# Side-chain recognition between a minibinder and a bacterial DUF3788 protein

The target was a bacterial DUF3788 domain-containing protein.

Target sequence: MTTENPERLIDKTETPTPERIEKHVGKRNYALWRALEEEIARRYPGVFEPDWLYGGKKHGWSLRYKKNRSFCTLIPEKNRFALCIVFGVEEQAKVETIKEELQPIVREQYDAAAVYHDGKWLLLGVSNKADLKDVLALLAIKRSPKIIK

Starting binder: MSEEAKEMLEELFDEYVDLFDYYKANGRPDEFFEMLIREMYQLADRLDEDDRDDFIEWAIFLIFELMRDVRQ

Structure prediction before any mutation:
Amino acid sequence: MTTENPERLIDKTETPTPERIEKHVGKRNYALWRALEEEIARRYPGVFEPDWLYGGKKHGWSLRYKKNRSFCTLIPEKNRFALCIVFGVEEQAKVETIKEELQPIVREQYDAAAVYHDGKWLLLGVSNKADLKDVLALLAIKRSPKIIK
Amino acid sequence: MSEEAKEMLEELFDEYVDLFDYYKANGRPDEFFEMLIREMYQLADRLDEDDRDDFIEWAIFLIFELMRDVRQ
């Protein structure tokens, strides 16, 4: 038996609804998911039109934020959710300037993230407000927010 | 990404998932990824330029997810 990814939403026939996402990730984690979506909309008004993409019966459904290039992708998982951010070479240099402000575990995950075709593929779990703060800081590297708190 | 490109991508990854498990279990994941990447580019060539780039970007993300699975 092979090691499997966290349980994903894999039913191809139904794009995830808020109710399905909440049931799957859990109420607390869904509040973080909604907070992230709301903060992205606040910081980048009118920029993204998030799109649900089905990636086959192993990966399942993901919600992708993209303008010209990928901004981030939210992945519902059993009792959590993950966020993928891909940093290009110039963005990686910018991340280095803020690394000391990130939680140690996030720095470790960033440093360990795989590099393919010069892109660094960071996958982070989000389970608390500190994680959300770090995610938003990392997303600001990819695109300067219009509004900063 | 157009609906046509989404359907092509969904079929590609649904079709190859059982094959992935076979190659992984037999210690041959590199052969699987070579096949998948080749097929991905062949499909991408059938799309217009905007869809092609978007399809490839998303497919690479999904290939990366499978590569993570191999490392686990």

All structures and binding outcomes here were predicted by computer, and none was measured.

## The binder's helices and their flanks

The first mutant, combining M1->F, F20->W and D69->A, ranked lower than the starting binder. The two aromatic replacements kept the existing contacts with target L53 and K58. Alanine, however, could not form the salt bridge from D69 to target K58, a possible cost that the enlarged side chains did not repay.

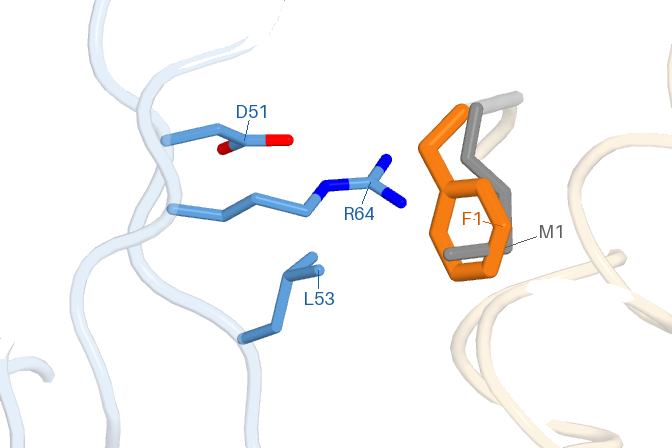
Binder M1->F near target D51, L53 and R64, with the old side chain gray, the new one orange and target residues blue. Here and below, any dashes link polar atoms that lie close in one sampled model; some don't hold up in repeat predictions, and the text doesn't count them.

F64->H, in helix 3, was computed to be favorable and became the parent sequence. Phenylalanine had rested against target A114, Y116 and W121. Histidine kept both aromatic neighbors and added a hydrogen bond to target D118, suggesting that this site suited a ring with polar atoms.

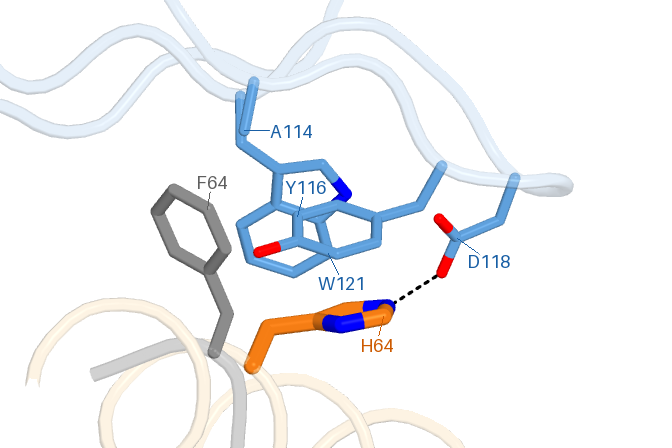
Binder F64->H with target A114, Y116, D118 and W121.

D53->F left computed binding about level and was not retained. The aspartate had no stable partner, whereas phenylalanine lay against target R69. That gain may have been offset by the loss of a salt bridge between binder E57 and target K66.

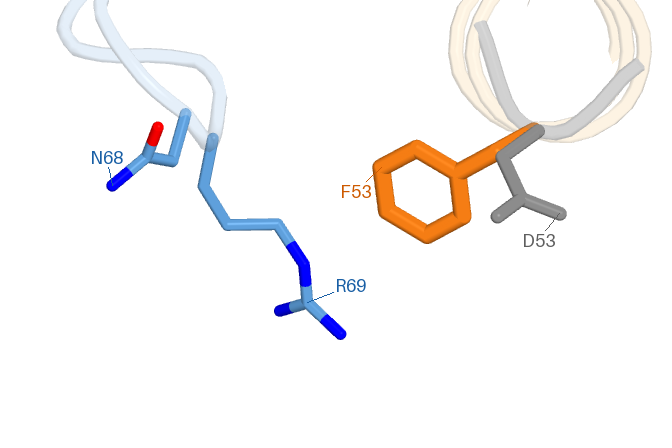
Binder D53->F beside target N68 and R69.

With F13->Y and D14->H, computed binding went down sharply, and no reliable bound arrangement emerged. In helix 1 of the parent sequence, F13 had grazed target G55 and G56, while D14 paired with target K12 and hydrogen-bonded to the backbone of target K57. Removing the acid or crowding the glycines could each have been responsible.

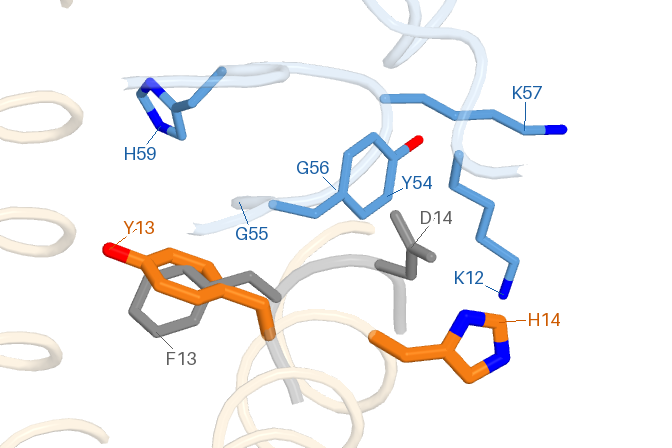
Binder F13->Y and D14->H near target K12, Y54, G55, G56, K57 and H59.

## The target's central surface and W121

L66->E was predicted to be severely damaging. Leucine had leaned on target K58, and glutamate added a salt bridge to that lysine and a hydrogen bond to target H59. Yet binder V17 and F20 lost contact with target K58, and binder D18 lost its salt bridge to target K57. The charge apparently disturbed a nonpolar cluster around the lysine's hydrocarbon stem that was worth more than the new polar bonds.

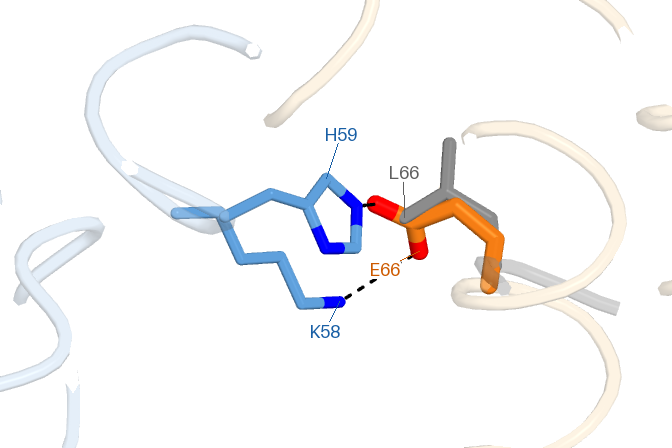
Binder L66->E with target K58 and H59.

The mutant carrying E57->T and H64->G ranked worse than the parent sequence. Threonine lost the glutamate's links to target K66 and the backbone of target S70. Glycine only brushed target Y116 and W121 and had no side chain to bond with target D118. Either loss could have mattered, as could glycine's tendency to loosen a helix.

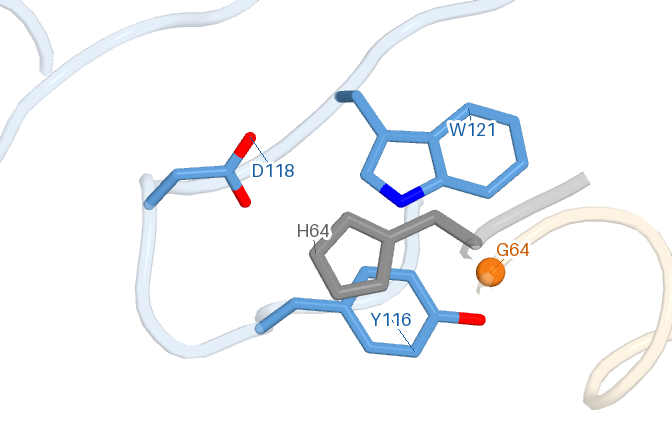
Binder H64->G facing target Y116, D118 and W121.

V17->A with L62->V was predicted to be tolerated, and the parent sequence stayed unchanged. Alanine still touched target K57 and K58, and valine still touched target G55 and H59. Binder F13 and D14 gained contacts with target G55 and Y54, respectively, perhaps because smaller neighbors allowed a closer approach, while binder D69 lost its salt bridge.

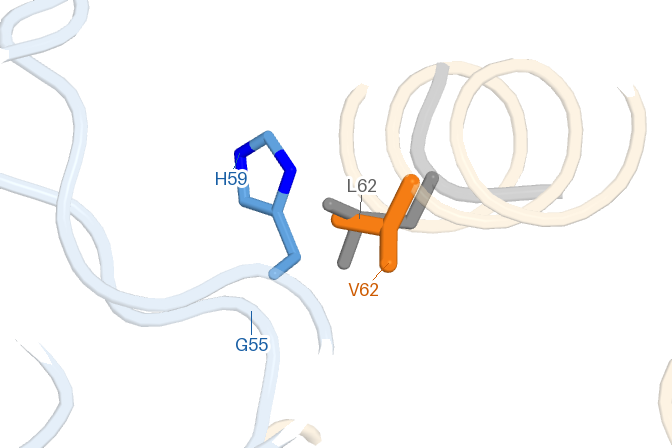
Binder L62->V against target G55 and H59.

W58->Y made little difference to the ranking and was not kept. Tryptophan had spanned target L53, S62, R64 and T73. Tyrosine held on to target L53 and R64 and hydrogen-bonded to target S62, which may have compensated for its smaller ring.

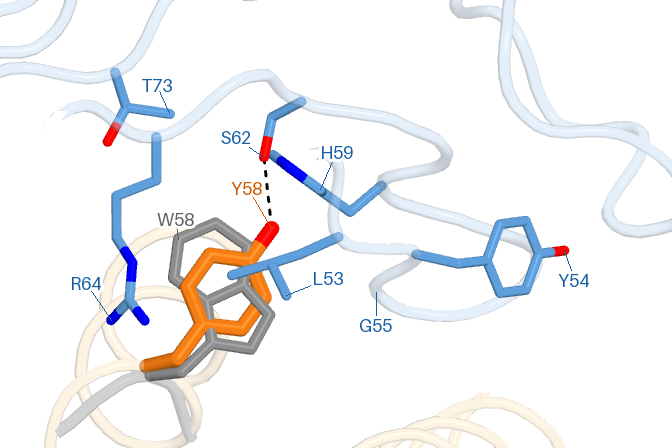
Binder W58->Y among target L53, H59, S62, R64 and T73.

The combination of W58->I, R68->Y and R71->W was computed to be unfavorable. Isoleucine reached target L53 and R64 but missed target S62 and T73. Binder position 68 lost its contact with target L123, and position 71 its hydrogen bond to target Y116. All three sites engaged the target less, so none could be singled out.

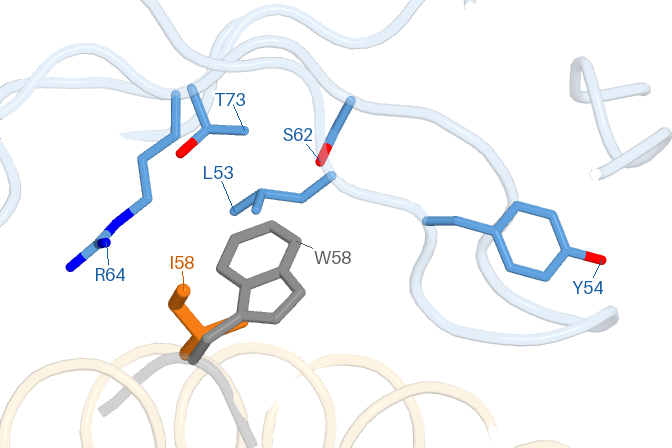
Binder W58->I near target L53, S62, R64 and T73.

## Helix 1 and the target segment from Y54 to K58

Computed binding went up with E10->V and D18->S, and both changes entered the parent sequence. Valine lay on target Y54 as glutamate had, plausibly offering the ring a better, nonpolar partner. Serine gave up the salt bridge to target K57, against which binder D14 now packed. That bridge was evidently dispensable here, although the two changes were not tested separately.

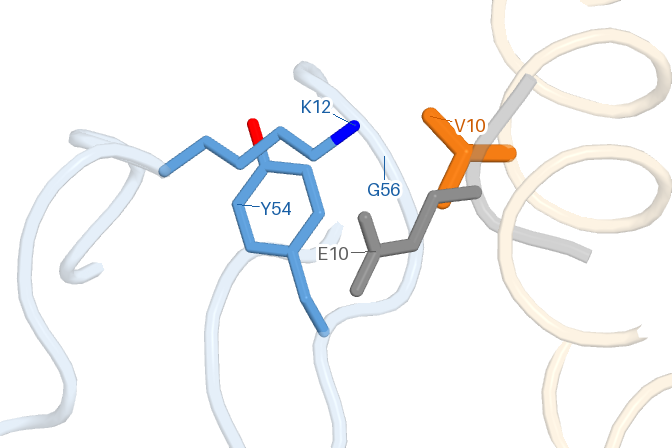
Binder E10->V with target K12, Y54 and G56.

A mutant with L9->V, H64->A and L66->P ranked lower. Position 9 remained at the fringe of target Y54. Alanine touched target Y116 and W121 but lacked histidine's hydrogen bonds to target D118 and W121. Proline lost the contact with target K58, as did binder F20, and may also have distorted helix 3.

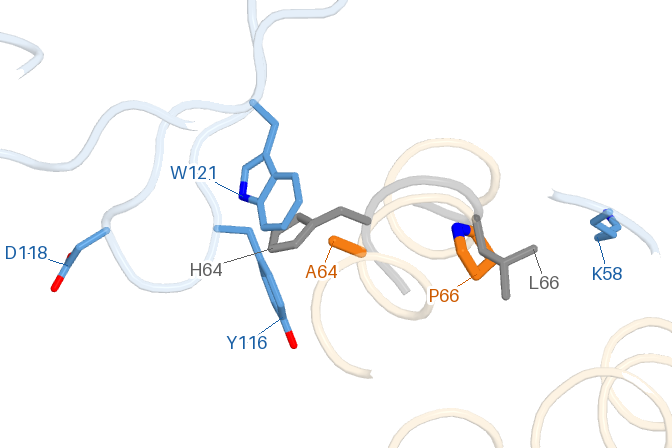
Binder H64->A and L66->P with target K58, Y116, D118 and W121.

L9->I with D14->E ranked level with the parent sequence and was set aside. Isoleucine remained peripheral, while the longer acid formed a salt bridge with target K12 and a hydrogen bond with target Y54. Losses elsewhere, including the contact between binder I60 and target W121, may have cancelled these gains.

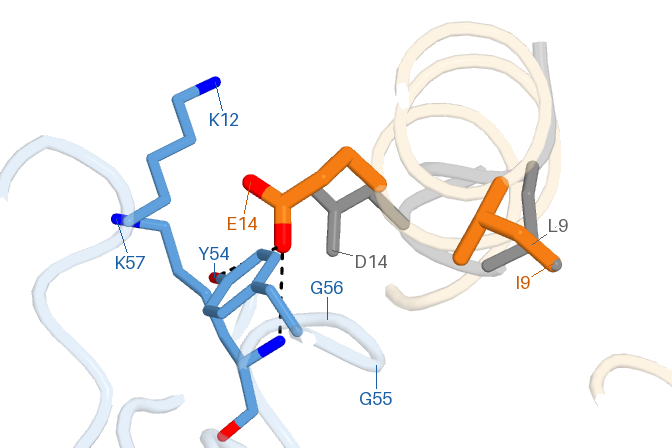
Binder L9->I and D14->E near target K12, Y54, G55, G56 and K57.

## Helix 3 across the target's strands

D54->Q together with L62->H was computed to be strongly unfavorable, leaving no trustworthy model of the complex. Glutamine lacked the charge with which D54 had paired with target R64 and K66. Histidine put a polar ring where leucine had met target G55 and H59. Both were plausible causes.

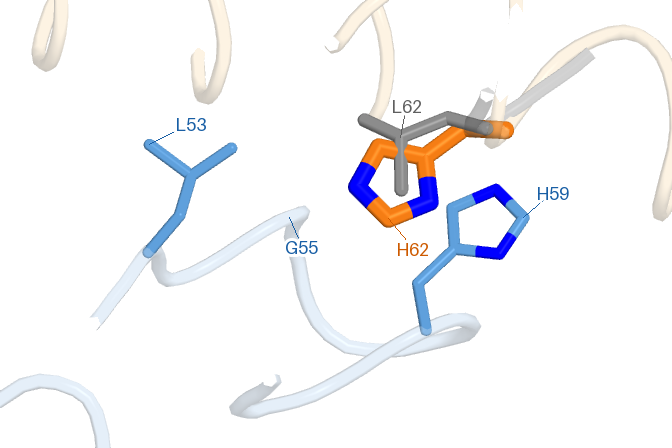
Binder L62->H near target L53, G55 and H59.

The mutant bearing W58->F and R68->E also ranked far worse, with its placement on the target uncertain. Phenylalanine had neither tryptophan's breadth nor tyrosine's hydroxyl for target S62. Glutamate shortened the side chain that had reached target L123 and reversed its charge, so the drop could not be assigned to position 58 alone.

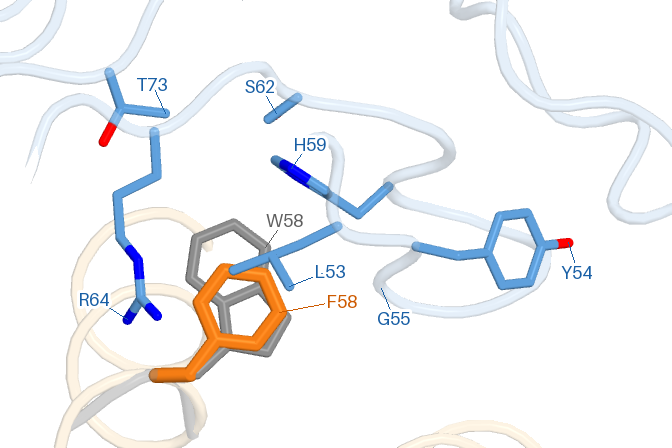
Binder W58->F, overlaid on the parent sequence's bound arrangement, among target L53, H59, S62, R64 and T73.

## Target residues D51, R8 and W121

K6->R with M67->R was predicted to be advantageous, and the pair was carried forward. In the parent sequence, K6 had no lasting contact. Arginine, with its longer reach and several hydrogen-bond donors, engaged both target D51 and the backbone of target W52. R67 simply kept methionine's contact with target Y116, making position 6 the likelier, though unproven, source of the gain.

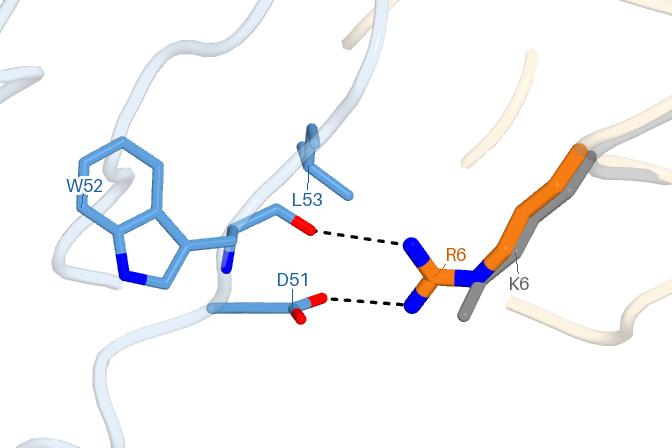
Binder K6->R with target D51, W52 and L53.

With I60->S, L62->V and E65->L, computed binding went up, and all three changes were adopted. Serine lost isoleucine's contact with target W121, but L65 now lay on that ring, whereas E65 had touched target H59 and paired with target R8. Valine preserved the contacts with target G55 and H59. Trading a salt bridge for nonpolar packing may have helped, though no mutant isolated that effect.

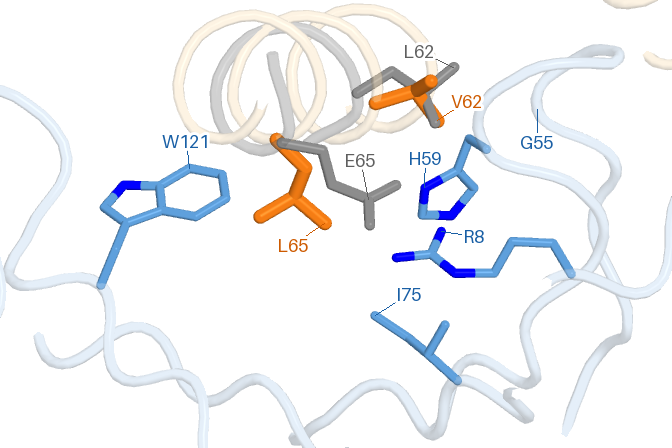
Binder L62->V and E65->L with target R8, G55, H59, I75 and W121.

## The assembled interface

This last mutant was the best overall, ranking far above the starting binder with a confidently predicted interface.

Final binder: MSEEAREMLVELFDEYVSLFDYYKANGRPDEFFEMLIREMYQLADRLDEDDRDDFIEWASFVIHLLRRDVRQ

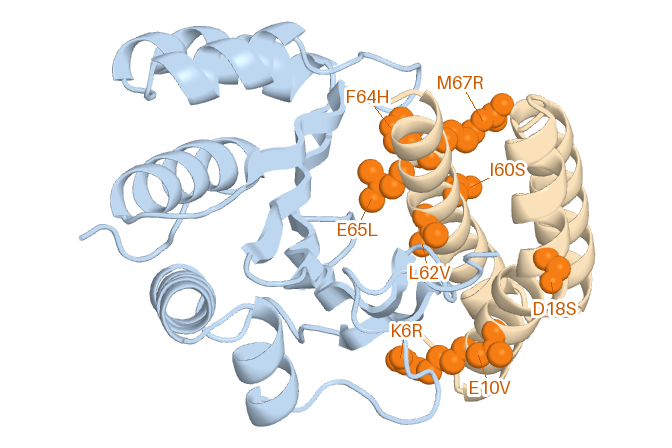
The final complex, with the target pale blue, the binder pale orange and side chains that differ from the start shown as orange spheres.

The predictions favored a largely nonpolar center on binder helix 3. This meant tryptophan or tyrosine at position 58 over target L53 and S62, F61 against target T73, C84 and W121, leucine or valine at 62, and leucines at 65 and 66. Histidine was preferred at binder position 64, beside target Y116 and W121, although its hydrogen bond to target D118 was absent from the final model.

Around that center, the better-ranked binders placed R6 at target D51, V10 on target Y54, an acid at position 14 near target K12, and D54 and E57 by target R64 and K66. The clearest thing to avoid was glutamate at binder position 66, despite its added salt bridge. Less certainly, since they came with other changes, the predictions disfavored proline at 66, very small residues at 64, histidine at 14 or 62, isoleucine or phenylalanine at 58, and loss of the charge at 54.